The starting design is a 67-residue minibinder whose two helices lie along a largely helical target, a DUF6284 family protein from Micromonosporaceae. All structures and binding outcomes here come from computation, not measurement.

Target: MGKVPLHSLDLGQEPSINDLAAIEREWPLIEAELAVLDAEIALIYAADRGGPSPLDWRRLRRAEARVTRVAAELAARPVAWKAVA

Starting design: SDKKEKIAKLFERLTSGQERVSYLRERLRKISGGDDKEIKEEMEKAFIELEREFEKKYEAIKELMSQ

The predicted pose of the binder on its target:
């Protein structure tokens, strides 16, 4: 089974529509991961200010759940357009 | 302490994410501008805003590390 590194495909070739699709596919995951980072940063700040609130922990849990959901959707989607019944 | 370990892990994750965004932005820049010019320009604006969010988080983490 051969793999073609993405860097080897950049030698003077025009990016394909697959490049745009890759960006659109990864964007929601990057945003979800940034939300987790925001929530974790907030928890560290809260620890210096009397401790995290229940809302702070809920925000972290919801952000982590979003990452899990989005990642699962992306793992299913590489063939989802072919598998639509 | 546990705080320092948490901050270091956050920094690593943020750095890894920013490298991924930079790679995707470079792929966008190689797209020909012909009929896709408007889409490319809108995506560039979106990347600029996304990279600003990364910088804000770097600044916050750096502040936490200096305490």
């Amino acid at each position: 089974m051969g793999k073609v590194p993405l860097h080897s495909l950049d030698l003077g070739q025009e990016p394909s529509i697959n490049d745009l699709a890759a960006i659109e596919r990864e964007w929601p995951l990057i945003e979800a991961e940034l939300a987790v980072l925001d929530a974790e940063i907030a928890l560290i700040y809260a620890a210096d200010r009397g401790g995290p609130s229940p809302l702070d922990w809920r925000r972290l849990r919801r952000a982590e759940a979003r990452v899990t959901r989005v990642a699962a959707e992306l793992a299913a989607r590489p063939v989802a357009w072919k598998a639509v019944a | 302490s546990d705080k320092k370990e948490k901050i270091a892990k956050l920094f690593e994750r943020l750095t890894s994410g920013q490298e991924r965004v930079s790679y995707l932005r470079e792929r966008l820049r190689k797209i020909s501008g012909g009929d896709d010019k408007e889409i490319k320009e809108e995506m560039e604006k979106a990347f600029i805003e996304l990279e600003r969010e990364f910088e804000k988080k770097y600044e916050a983490i750096k502040e936490l590390m200096s305490q």

The binder covers a hydrophobic stripe running from target L20 and I23, past W27, I30, L34 and L37, to I41, I44 and Y45. Alongside it, binder K3, R13, R27 and K57 form salt bridges with target D48, E40, D19 and D38, respectively. Each step mutates the best design so far.

Q: Binder F47, in the second helix, rests against target I23 and W27. What is the expected binding outcome of F47M?

A: Probably greatly diminished binding, so F47 stays. Methionine reaches both target residues, but a flexible chain likely fills this space less well than a flat ring.

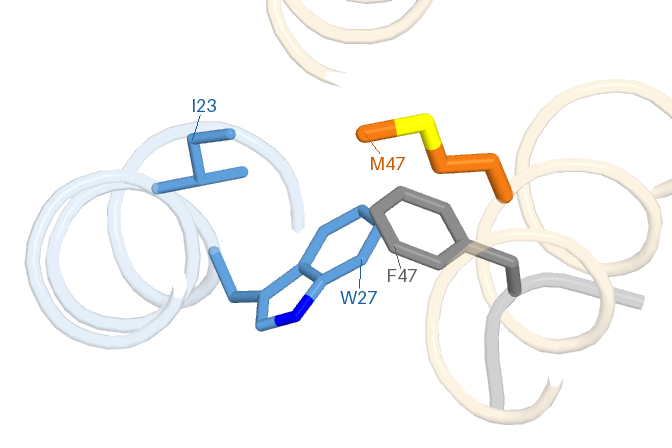
F47M beside target I23 and W27, with the old side chain gray, the new one orange and target residues blue. Only one of the repeated predictions is pictured each time, with dashes for its possible hydrogen bonds; a bond that most other predictions lack is treated as absent in the text.

Q: Binder K3 meets target I44 and D48, binder L24 meets target I23 and E26, and F47 sits as before. Claim: K3M, L24R and F47M make a better predicted binder. Agree or disagree?

A: Disagree; it is predicted to bind far worse. R24 gains a salt bridge to target E26, but M3 loses the one to D48, and M47 slips off I23. F47M alone could explain the drop.

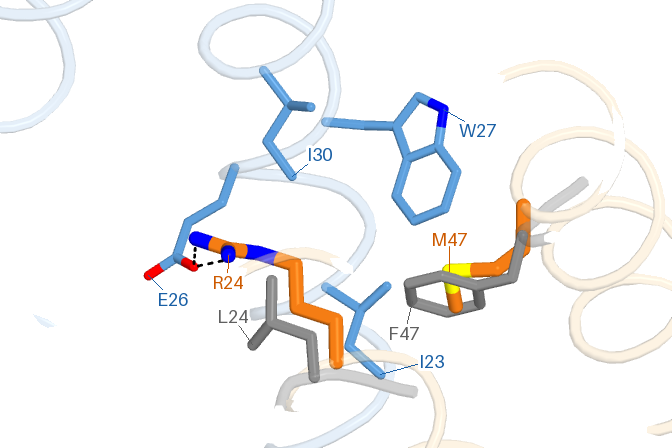
L24R and F47M with target I23, E26, W27 and I30.

Q: Binder R13 touches target L37 and pairs with E40, while binder E53 and Q67 graze target L34 and D48. How would R13K, E53F and Q67H change engagement?

A: They greatly weaken predicted engagement. No reliable bound arrangement emerges, so contacts cannot identify the cause.

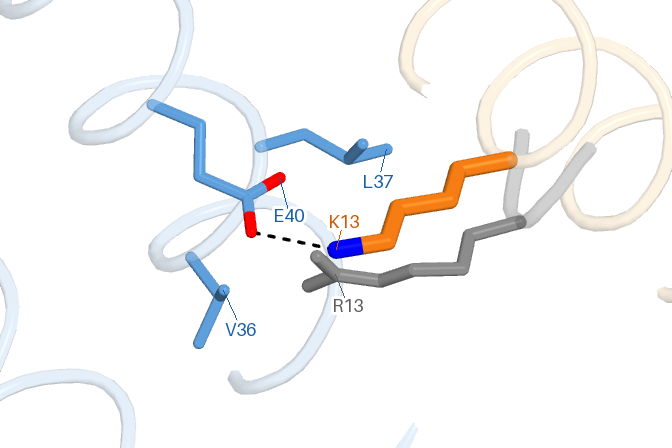
R13K with target V36, L37 and E40.

Q: Binder I61, late in the second helix, leans on target I41. What is the expected outcome of I61L?

A: Probably improved binding, and I61L is carried forward. The partner is still target I41; leucine may fit it better, and generally favors helices more than isoleucine does.

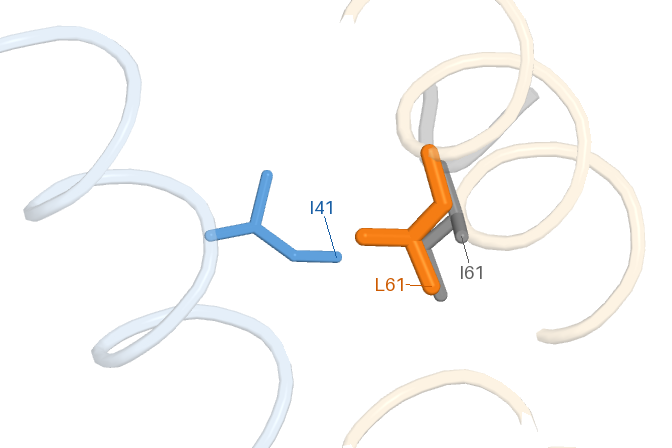
I61L beside target I41.

Q: In the first helix, binder R13 and L14 touch target L37, R13 also pairs with E40, and binder V21 meets target I30. Claim: R13V, L14I and V21T improve predicted binding. Agree or disagree?

A: Disagree; it is about equal, and none is kept. V13 and I14 still cover target L37, while T21 only brushes I30. The lost salt bridge to E40 seems dispensable in this combination.

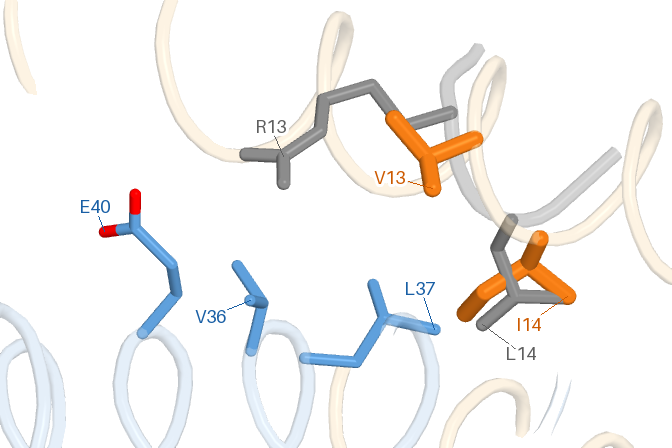
R13V and L14I with target V36, L37 and E40.

Q: Binder D35, in the loop between the helices, has no lasting target contact. How would D35A change engagement?

A: It leaves predicted engagement about the same and is not kept. Alanine makes no steady contact either, which probably explains the indifference.

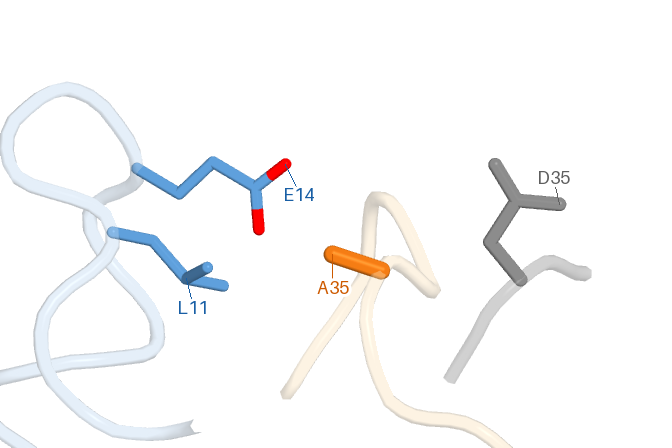
D35A with target L11 and E14, the old binder laid onto the new pose.

Q: Binder L10 lies against target E40, binder R20 against target I30, and binder I39 skims target L20. What is the expected outcome of L10I, R20L and I39P?

A: Probably unchanged binding, so these are set aside. I10 adds target I41 and binder L20 adds target L6, while P39 loses touch. The extra hydrophobic contact brings no evident net gain.

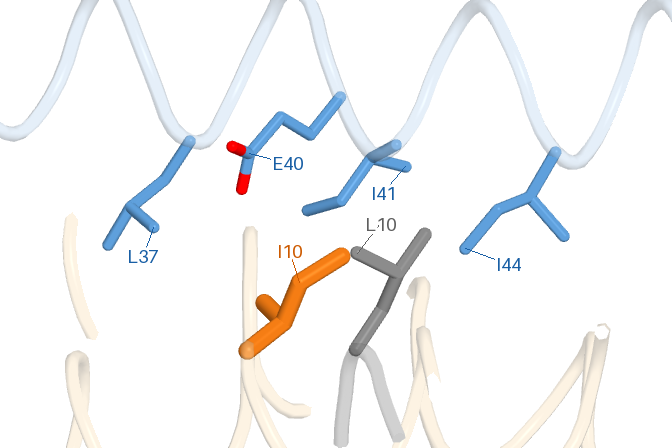
L10I with target L37, E40, I41 and I44.

Q: Binder R13 still meets target L37 and E40, while G17 in the first helix and S32 in the loop have no steady partners. Claim: R13K, G17H and S32P improve predicted binding. Agree or disagree?

A: Agree, it is predicted to bind better, and all three are kept. K13 preserves arginine's contacts, H17 hydrogen-bonds to target E33, and P32 brushes target P15. Replacing glycine may steady the helix, and proline may stiffen the loop, but their contributions cannot be separated. R13K is evidently tolerable here, despite the earlier drop alongside E53F and Q67H.

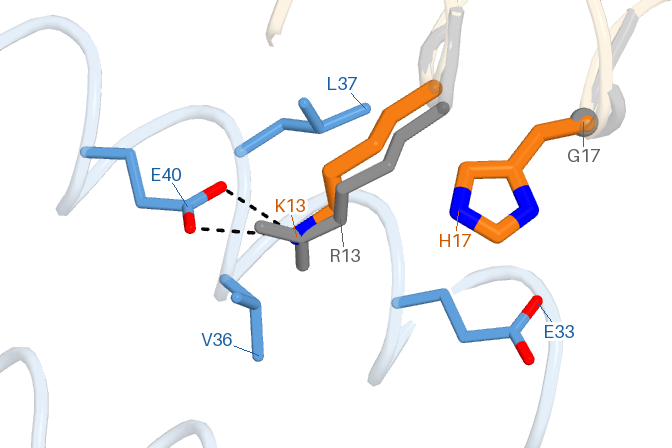
R13K and G17H with target E33, V36, L37 and E40.

Q: Binder K3 meets target I44 and D48, binder E42 has no steady partner, and binder L50 covers target W27 and I30. How would K3R, E42R and L50V change engagement?

A: Predicted engagement holds level, and nothing is kept. R3 retains the salt bridge to target D48 but leaves I44, and R42 finds no partner. V50 reaches target W27, I30 and L34, so a smaller hydrophobic residue seems adequate.

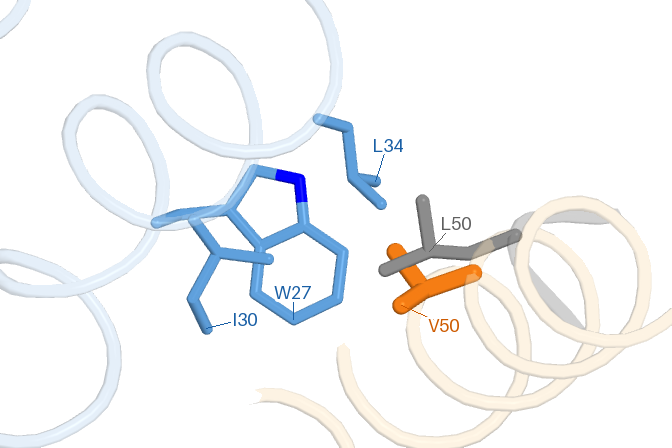
L50V with target W27, I30 and L34.

Q: Binder E5 and D35 lack steady partners, while D36 in the loop touches target I17 and L20. What is the expected outcome of E5R, D35A and D36V?

A: Probably unchanged binding, and the best design so far stands. R5 and A35 stay unengaged, and V36 holds target L20 but not I17, suggesting that contact is expendable.

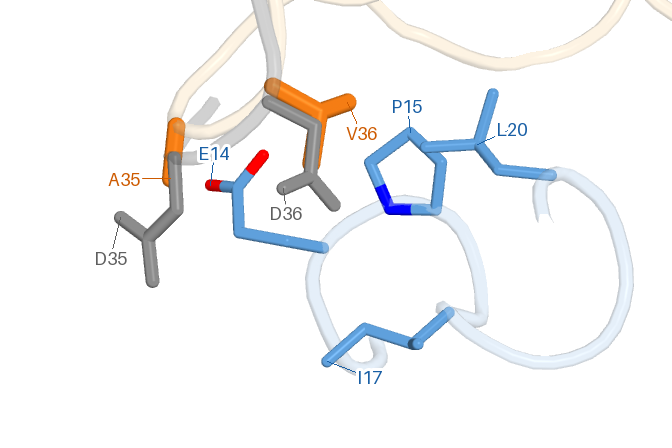
D36V and D35A with target E14, P15, I17 and L20.

Q: Binder F11 and E42 make no steady target contact; binder K57 lies across target L34 and I41 and pairs with D38. Claim: F11Q, E42A and K57A improve predicted binding. Agree or disagree?

A: Disagree; it is predicted to bind worse. A57 hardly reaches target D38 and I41. Losing lysine's long hydrocarbon stem and charged tip is a plausible cause, though F11Q could also unsettle the binder's fold.

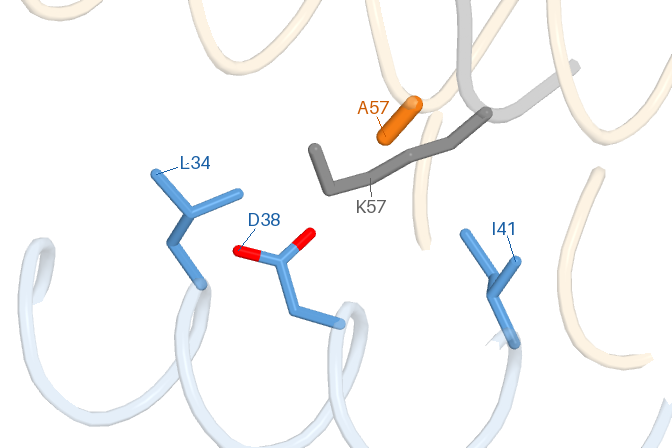
K57A with target L34, D38 and I41.

Q: Binder L14 touches target L37; in the loop, P32 brushes target P15 and D36 meets target I17 and L20. How would L14F, P32S and D36E change engagement?

A: They weaken predicted engagement sharply. F14 still meets target L37, but S32 loses touch and E36 only grazes target L20. A loosened loop may contribute, though no single mutation can be blamed.

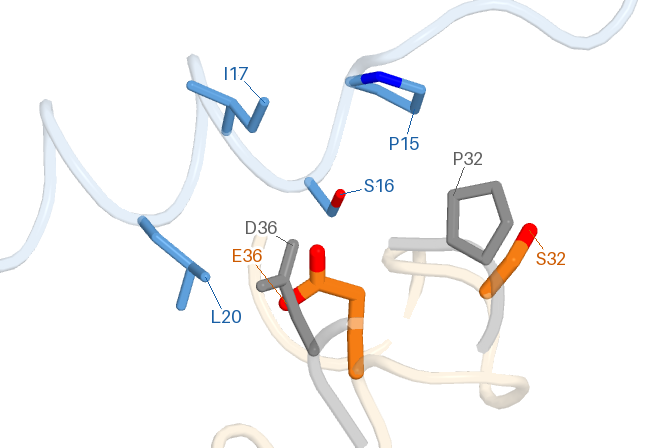
D36E and P32S with target P15, S16, I17 and L20.

Q: Binder F47 still sits against target I23 and W27. What is the expected outcome of F47M, now that the binder has changed elsewhere?

A: Probably greatly diminished binding again. M47 keeps both partners, while neighboring binder L50 loses target I30. The repeat suggests that the ring's shape matters beyond simply making contact.

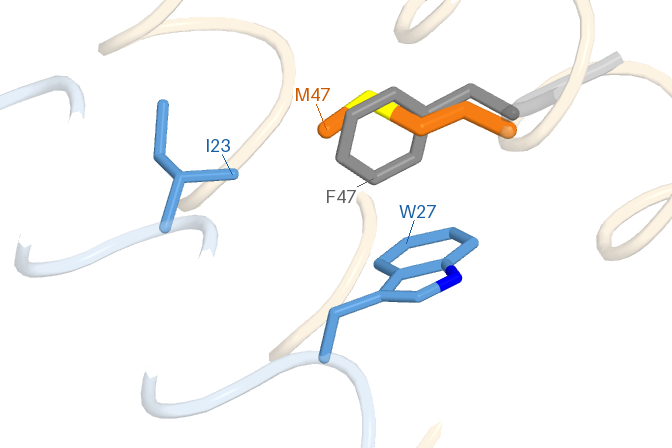
F47M with target I23 and W27, the old binder laid onto the new pose.

Q: Binder K3 meets target I44 and D48, while binder I39 and F54, in the second helix, touch target L20 and L34. Claim: K3R, I39G and F54Q improve predicted binding. Agree or disagree?

A: Agree, it is predicted to bind better, and all three are carried forward. R3 pairs with target D48, G39 skims target L20 and E24, and Q54 keeps L34. Binder H17 leaves target E33, hydrogen-bonds to the backbone of I30 and nestles against I30 and L34. Reduced bulk may let the helices settle differently, but no mutation earns the credit alone.

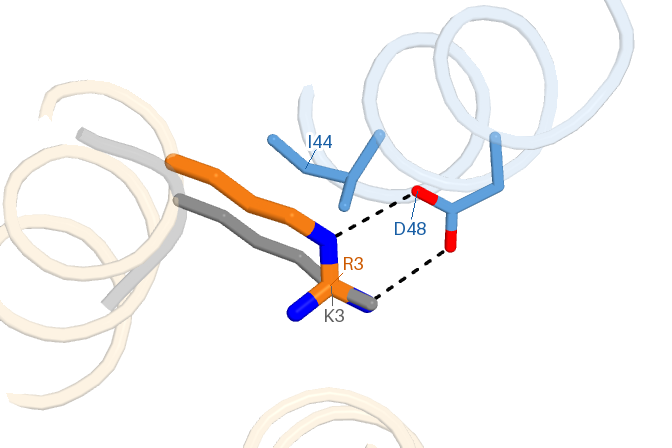
K3R with target I44 and D48.

Q: Binder L14 rests on target L37. How would L14Y change engagement?

A: It leaves predicted engagement about the same, so leucine stays. Y14 keeps target L37 as neighboring contacts shuffle. A ring apparently fits here, making bulk alone an unlikely explanation for the drop in the L14F step.

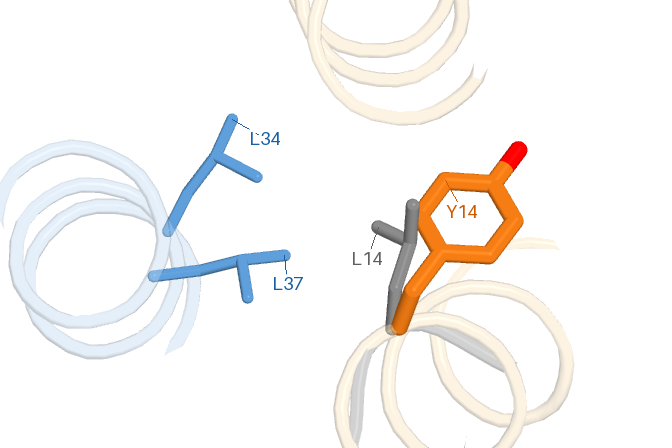
L14Y with target L34 and L37.

Q: Binder K13 meets target L37 and E40, binder L50 covers target W27, I30 and L34, and binder L64 touches target I44 and Y45. What is the expected outcome of K13F, L50M and L64F?

A: Probably diminished binding, so none is kept. F13 trades the salt bridge for contact with target E33, M50 adds E31, and F64 adds I41. Binder I7, L10 and D36 each lose contact, so the larger side chains may be prying the surfaces apart.

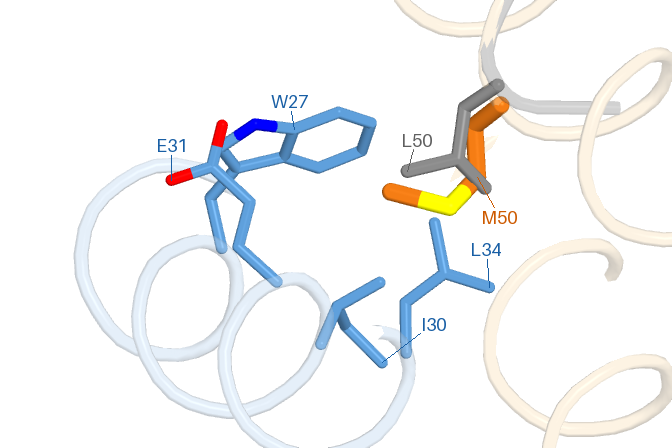
L50M with target W27, I30, E31 and L34, the old binder laid onto the new pose.

The best design overall carries K3R, R13K, G17H, S32P, I39G, F54Q and I61L. It is predicted to bind far better than the start, with a confidently modelled interface.

Final design: SDRKEKIAKLFEKLTSHQERVSYLRERLRKIPGGDDKEGKEEMEKAFIELEREQEKKYEALKELMSQ

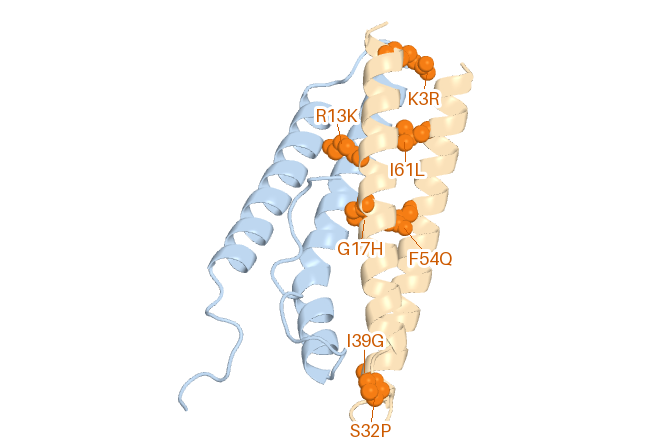
The final complex, target pale blue and binder pale orange, with side chains that differ from the start as orange spheres.

The predictions favor well-fitted hydrophobic cover along the target's stripe. The clearest preferences are phenylalanine at binder 47, against target I23 and W27, and leucine at binder 61, against target I41. Binder M43, L50 and L64 extend that cover, while position 14 accepts leucine or tyrosine against target L37.

Along the acidic flanks, the favored design places binder R3, K13, R20, R27 and K57 opposite target D48, E40, E33, D19 and D38, respectively. Binder H17, P32, G39 and Q54 are supported only as parts of combinations. The predictions argue against methionine at binder 47 and, less directly, against shortening K57, changing P32 and D36 together, or enlarging several interface residues at once.